# Designing a minibinder against a Gordonia bronchialis protein

The target was a glyoxalase/bleomycin resistance protein/dioxygenase from Gordonia bronchialis.

Target sequence: MDLFAGIPVTDLPRAITWFEQLLGTVESFDPNDVERVWTVIEHGHIYVIVSPDHAGHGLVTLFVEELDDFMAAAQKRGVTPVSQETYDNGVRKFVFNDPDGNEVGVGGK

Starting binder: MSRFFDFDSDGEIADIEALRKNAEDIEIERDGDSATFYIRLRNGREAFITLPASSADEFLELFEEPLRRRR

The two are predicted to dock like this:
Amino acid sequence: MDLFAGIPVTDLPRAITWFEQLLGTVESFDPNDVERVWTVIEHGHIYVIVSPDHAGHGLVTLFVEELDDFMAAAQKRGVTPVSQETYDNGVRKFVFNDPDGNEVGVGGK
Amino acid sequence: MSRFFDFDSDGEIADIEALRKNAEDIEIERDGDSATFYIRLRNGREAFITLPASSADEFLELFEEPLRRRR
């Protein structure tokens, strides 16, 4: 089953630039002129959508296999997390705020 | 397997169990073969989940008990 997690934004080009810095080179497509979709894992997708009434209130969390590699690459491309958490089961999560204030989490071991 | 379906997560929002535990309200918009869920969480955040329409009822059933308890 394909699952798409949405992130409401106010400015599509700005959002695309930021998410490309976070994700790097990832398969993507534009279903229309107000959305962009990335395929981040098999059957797992995130998208941004121009939705001014919801922008900044969104939350999405990704779980990646090589968390340290992901974080090093994202920081090299210009994005820096605003916090991190470590859970009792050894999972770590780094939290980012996108340009509209949406919360984007990246977790892994 | 997809991380969006890992029910053992420690409160990750894309984790279905985390969404079940924190949901206050859910609204559904159907558009052709897709259904979009707008899940408002107790911390003021919103999760937007889009699935095939054929999976929508099964997905919604995951929230039936948590949302009922908030009455």

Every structure and outcome here was computed, and nothing was measured.

## 1. Glu12Leu, Thr36Ser and Ala47Glu

We begin with three binder mutations. Loop residue Glu12 had no lasting contact, while strand residues Thr36 and Ala47 grazed the target's Tyr47 and Leu59, respectively. The predicted verdict was a large loss. The mutant could not be placed reliably on the target, and no single mutation could be blamed.

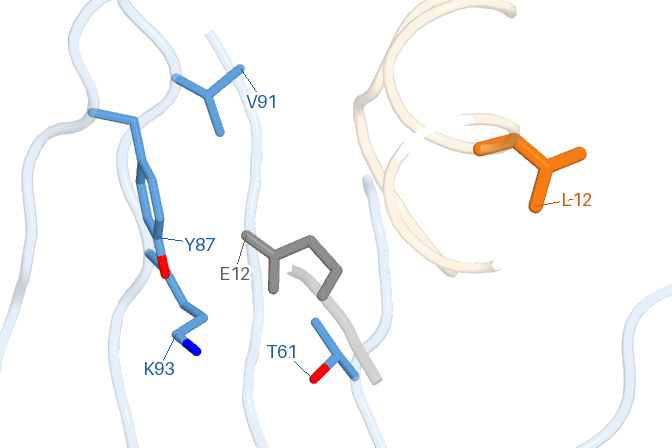
Glu12Leu overlaid on the earlier pose near target Thr61, Tyr87, Val91 and Lys93, with the old side chain gray, the new one orange and target residues blue. These views use one predicted model apiece and draw its polar contacts as dashes; a bond that most other predictions lack is treated as absent in the text.

## 2. Ile13Val

Ile13Val trimmed a binder loop residue with no stable hold on the target. Checked in silico, it looked like a downgrade. The pose became uncertain, which the contacts did not explain.

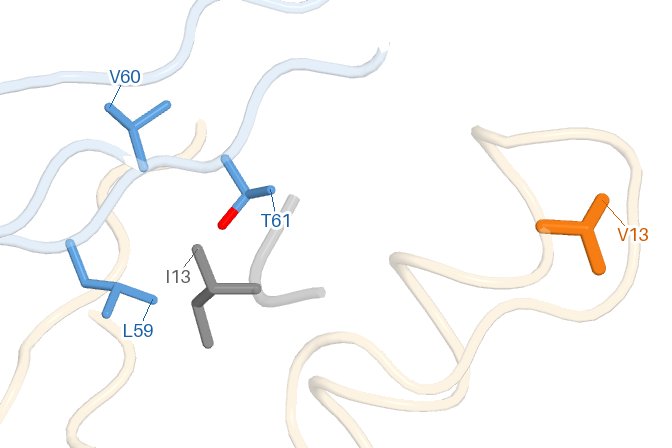
Ile13Val overlaid on the earlier pose near target Leu59, Val60 and Thr61.

## 3. Phe48Asn

Phe48Asn changed the binder's third strand, where Phe48 shared a backbone hydrogen bond with target Gly6 and rested against Gly6, Pro8 and His54. Should this mutation be made, the prediction said, recognition would deteriorate. No dependable pose emerged. Asparagine has the same backbone groups, so the missing aromatic surface was the likelier cause.

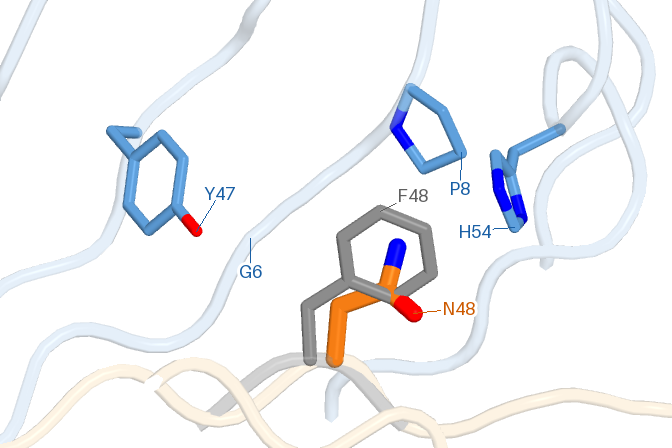
Phe48Asn with target Gly6, Pro8, Tyr47 and His54.

## 4. Asp10Glu, Ile13Gln and Thr50Val

In the binder's loop, Asp10 brushed target Tyr87 and Ile13 had no regular partner. On the third strand, Thr50 hydrogen-bonded to the target's Phe4 backbone and Tyr47. After these mutations, the binder was predicted to bind far more loosely. Its position was unresolved. Valine lacks threonine's hydroxyl, but either loop mutation could also have been responsible.

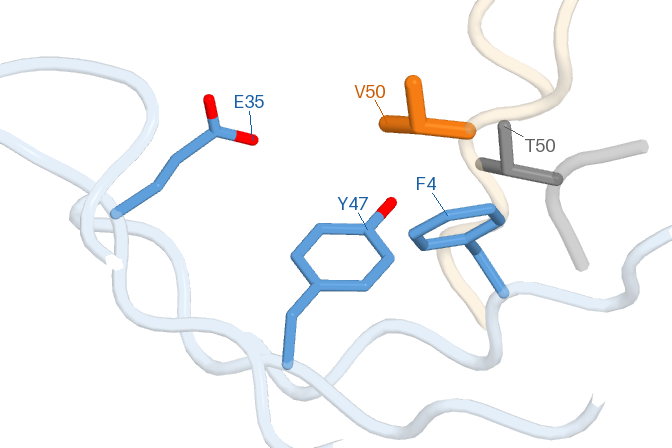
Thr50Val with target Phe4, Glu35 and Tyr47.

## 5. Ala18Arg

Now to the binder's first helix, where Ala18 made no consistent target contact. Introduce Ala18Arg, and what you got was an improvement in predicted binding. Arginine lay against target Leu59 and formed a salt bridge with Glu103, which probably outweighed the like charge of the target's nearby Lys93.

Elsewhere, binder Phe4, Phe5 and Asp15 gained contacts with target Val40, Ala5 and Thr61, respectively, while binder Thr50 lost its bond to target Tyr47. This mutant became the parent sequence.

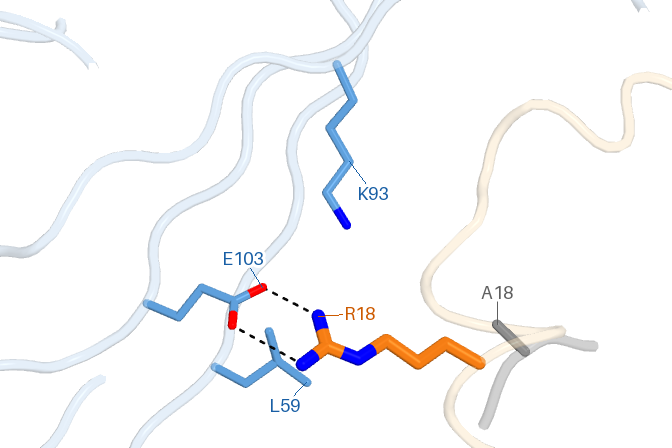
Ala18Arg with target Leu59, Lys93 and Glu103.

## 6. Leu19Ala

Next door, Leu19Ala shortened a binder side chain that only skimmed target Leu59. The computed verdict was a large loss, with no trustworthy pose. So light a contact hardly accounted for that; perhaps leucine supported the binder's own fold.

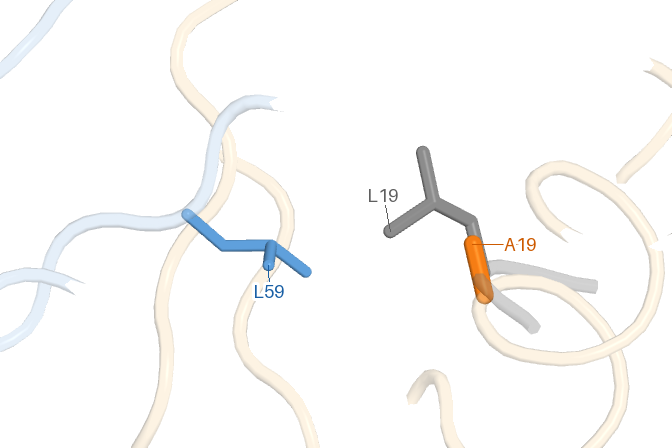
Leu19Ala with target Leu59.

## 7. Glu12Gly

Glu12Gly removed a binder loop side chain that by now brushed target Phe63, Asn89, Val91 and Lys109. In silico, it looked like an upgrade. The pose shifted: Gly12 made a backbone hydrogen bond with target Phe63, and binder Ile13 settled against target Leu3, Ile41 and Gly44.

The contacts recently gained by binder Phe4, Phe5 and Asp15 were lost. Glycine's flexibility plausibly let the loop pair with the target strand, and this became the parent sequence.

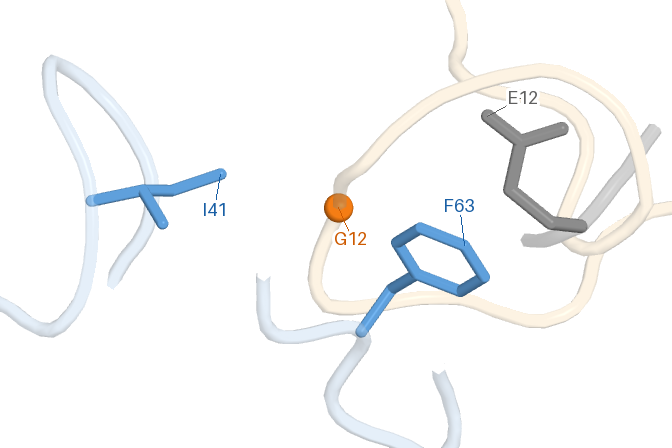
Glu12Gly with target Ile41 and Phe63, the old binder overlaid on the new pose.

## 8. Asp10His

Asp10His altered a binder loop residue in faint contact with target Phe63. With this mutation, recognition was expected to continue essentially unaltered. Histidine merely grazed target Phe63 and Glu65, suggesting a peripheral position. The parent sequence stayed.

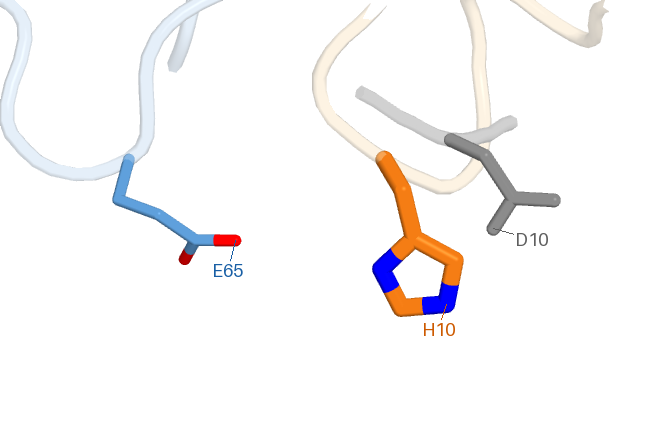
Asp10His with target Glu65.

## 9. Asp15Pro

Further along the binder's loop, Asp15 leaned on target Thr61. After Asp15Pro, the modelled binder likely bound much more loosely. It had no reliable pose. Proline restricts the backbone and lacks an amide hydrogen, so it may have distorted the stretch running beside the target strand.

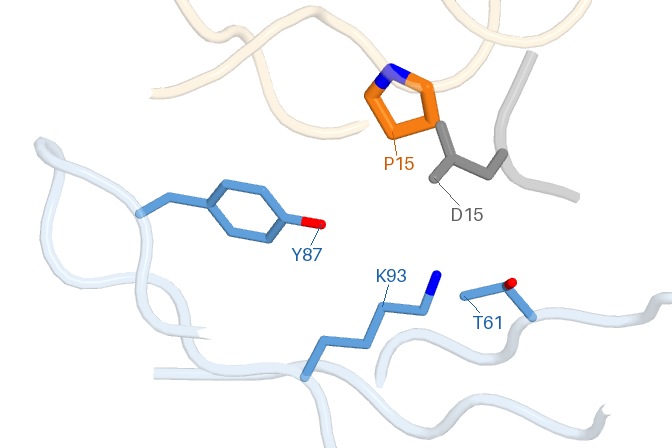
Asp15Pro with target Thr61, Tyr87 and Lys93.

## 10. Phe5Leu, Ile13Ser and Arg45His

In the binder's loop, Phe5 brushed target Ile41, and Ile13 nestled among target Leu3, Ile41, Gly44 and His45. On its third strand, Arg45 hydrogen-bonded to the target backbone at Gly56, Gly58 and Gly101 and formed a salt bridge with Glu103.

Introducing all three mutations brought a steep decline in predicted binding. The pose was uncertain. Losing isoleucine's bulk or arginine's reach could have contributed, but the effects were inseparable.

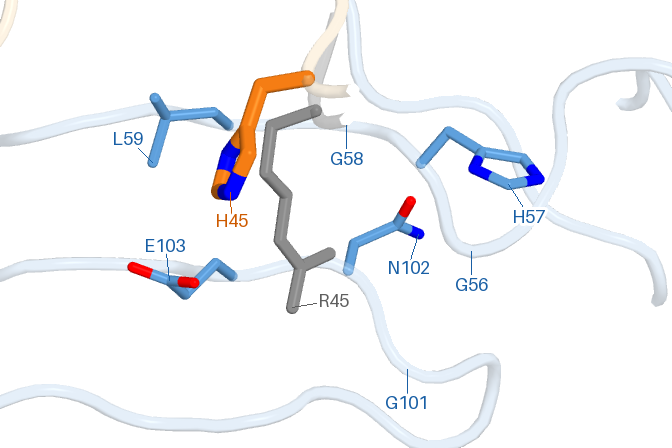
Arg45His with target Gly56 through Leu59 and Gly101 through Glu103.

## 11. Arg3Gln

Arg3Gln took a charge from near the binder's N-terminus, where arginine just reached target Met1. The predicted verdict was neutral. Glutamine found no lasting partner, and apparently little had depended on that contact. The parent sequence was kept.

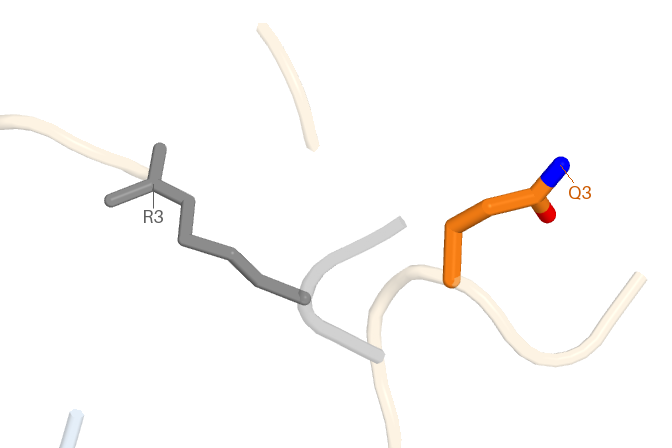
Arg3Gln, with the old binder overlaid on the new pose and no target residue close enough to draw.

## 12. Ala14Glu, Arg45Gly and Pro52Ala

Binder Ala14 paired its backbone with target Thr61, Arg45 held the target's glycine backbones and Glu103, and Pro52 rested on target Met1. Checked computationally, the mutant looked like a downgrade.

Glu14 kept the pairing and added packing with target Ala5 and Val60, but Gly45 only grazed target His57 and Leu59, and Ala52 only Asp2. Packing also shifted elsewhere, with binder Arg18 leaving target Leu59. Arginine's lost bonds at position 45 were a plausible but unisolated cause.

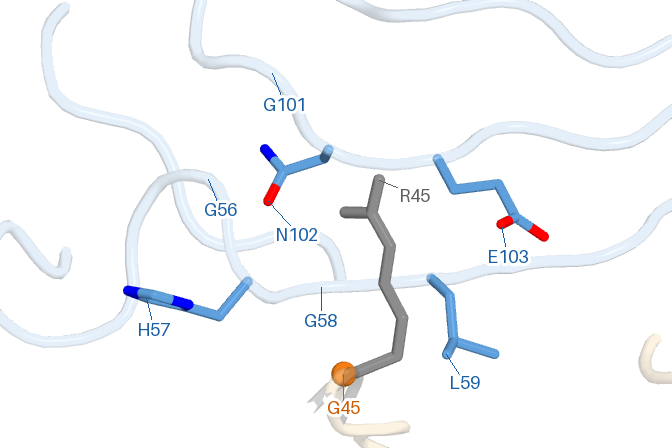
Arg45Gly with target Gly56 through Leu59 and Gly101 through Glu103.

## 13. Glu46Val

Glu46Val changed a binder strand residue that made backbone hydrogen bonds with target His57 and Leu59. Should it be made, recognition was predicted to stay about the same. Valine kept only the His57 bond, and binder Leu41 replaced Arg18 against target Leu59. A mainly backbone role would explain the tolerance. The parent sequence remained.

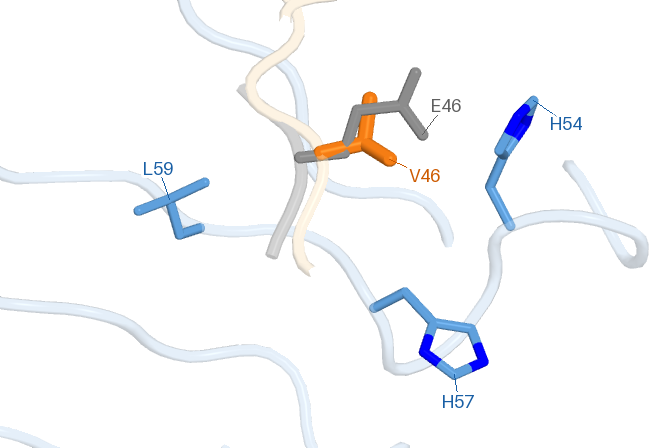
Glu46Val with target His54, His57 and Leu59.

## 14. Ala14Val, Arg45Lys and Ser55Tyr

Here binder Ala14 was again paired with target Thr61, and Arg45 with the target's glycines and Glu103. Ser55, in the binder's second helix, skimmed target Met1. After these mutations, the binder was predicted to bind tighter.

Val14 kept its backbone bond and reached target Leu3, while Tyr55 packed against target Met1. Lys45 lost the salt bridge but lay along target His57 and Leu59, still bonding to Gly101. Added nonpolar contact may have helped, though no one mutation could take the credit. All three entered the parent sequence.

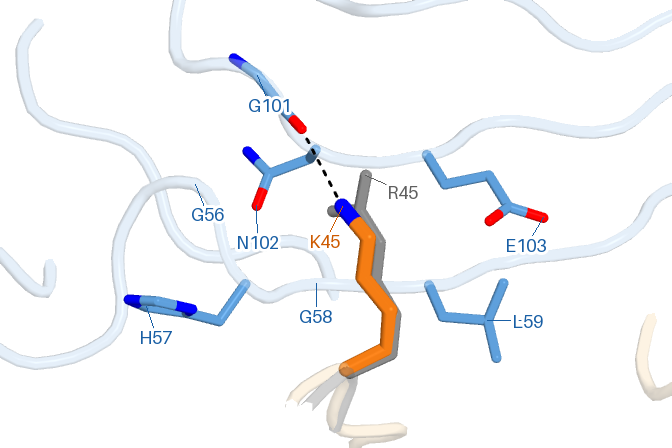
Arg45Lys with target Gly56 through Leu59 and Gly101 through Glu103.

## 15. Ala47Lys

We return to the binder's third strand, where Ala47 lightly touched target Leu59. Introducing Ala47Lys gave a sharp decline in predicted binding. The mutant could not be positioned with confidence. Glutamate here had been part of another large loss, so the site may lack room for a long side chain of either charge.

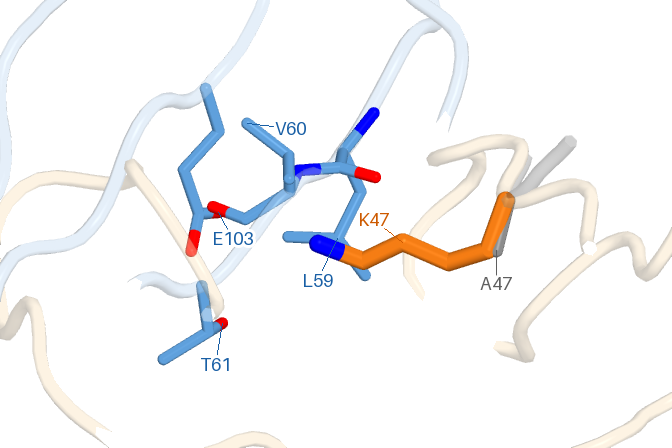
Ala47Lys overlaid on the earlier pose near target Leu59, Val60, Thr61 and Glu103.

## 16. Ser9Lys, Lys45Glu and Pro52Asp

Binder Ser9 brushed target Phe63, Lys45 engaged target His57, Leu59 and Gly101, and Pro52 sat against target Met1. The computed verdict was neutral.

Lys9 had no steady partner, Glu45 approached the like charge of target Glu103, and Asp52 grazed target Asp2. Binder Glu46 gained packing with target His57, but the contacts did not really explain the tolerance. Positive charge at position 45 seemed dispensable in this combination. The parent sequence stood.

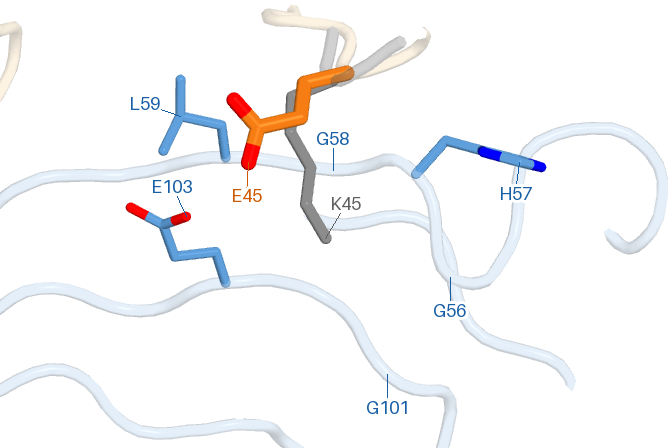
Lys45Glu with target Gly56 through Leu59, Gly101 and Glu103.

## 17. Pro66Ala

Pro66Ala lay in the binder's second helix, where proline had no persistent target contact. In silico, it looked like an upgrade. Alanine made no such contact either, but binder Met1 gained packing with target Met1, and binder Phe4 with target His43 and Gly44, while binder Val14 left target Leu3. Alanine suits helices better than proline, so the benefit was probably indirect. This became the parent sequence.

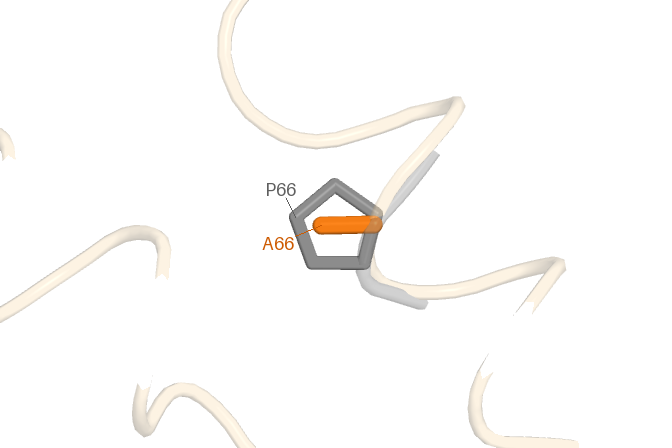
Pro66Ala, with no target residue close enough to draw.

## 18. Asp8Glu

Asp8Glu lengthened a binder loop residue that brushed target Val91. With this mutation, recognition was predicted to deteriorate greatly. Glutamate had no stable partner, and the newly gained contacts of binder Met1 and Phe4 disappeared, although Val14 regained target Leu3. Perhaps the shorter aspartate helped shape the loop.

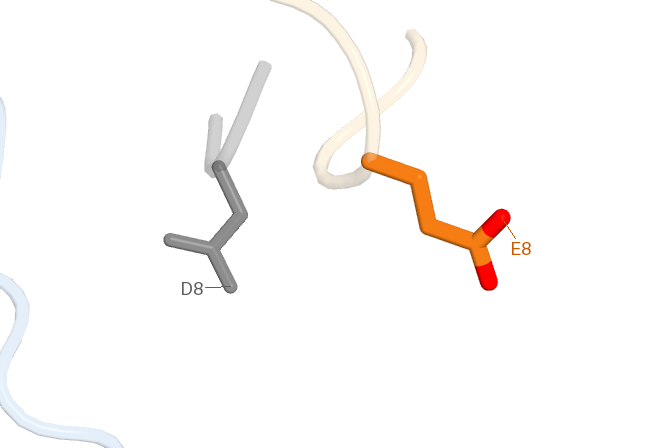
Asp8Glu, with the old binder overlaid on the new pose and no target residue close enough to draw.

## 19. Ser9Glu, Ile13Val and Pro52Gly

Binder Ser9 now grazed target Glu65, Ile13 sat among target Leu3, Ile41, Gly44 and His45, and Pro52 lay on target Met1. After these mutations, the modelled binder likely bound more loosely.

Glu9 had no lasting contact, and Gly52 only brushed target Asp2. Val13 traded target Leu3 and Ile41 for Ala5, Ile46 and Leu62. Binder Val14 and Lys45 gained contacts, but binder Met1 and Phe4 lost their recent ones. Valine at position 13 had also fared worse alone, making it a suspect here.

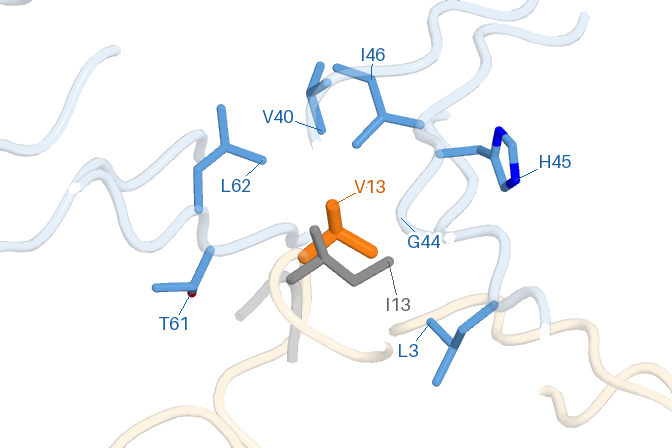
Ile13Val with target Leu3, Val40, Gly44, His45, Ile46, Thr61 and Leu62.

## What this target wants

The best design was mutant 17, carrying Glu12Gly, Ala14Val, Ala18Arg, Arg45Lys, Ser55Tyr and Pro66Ala. It had a confidently modelled interface and was predicted to bind far better than the start.

Final binder: MSRFFDFDSDGGIVDIERLRKNAEDIEIERDGDSATFYIRLRNGKEAFITLPASYADEFLELFEEALRRRR

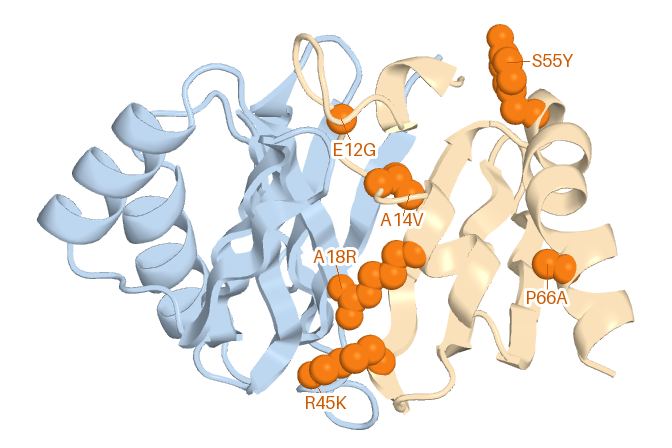
The final complex, with the target pale blue, the binder pale orange and side chains that differ from the start as orange spheres.

The predictions favored backbone pairing with the target's strands and an adjoining loop. Binder Glu46 paired with target His57 and Leu59, Phe48 with Gly6, Thr50 with Phe4, and a flexible Gly12 with Phe63.

Around those bonds, they favored nonpolar packing: an aromatic ring at binder position 48 against target Pro8 and His54, and isoleucine at 13 against target Leu3 and Ile41. Binder Phe4, Ile49, Leu51 and Tyr55 helped cover the target's N-terminal stretch. They also favored arginine at binder position 18, reaching target Glu103, whereas position 45 showed no strict charge requirement.

Within the binder, the predictions argued for keeping Asp8, Leu19 and a small Ala47, and for avoiding proline at positions 15 and 66.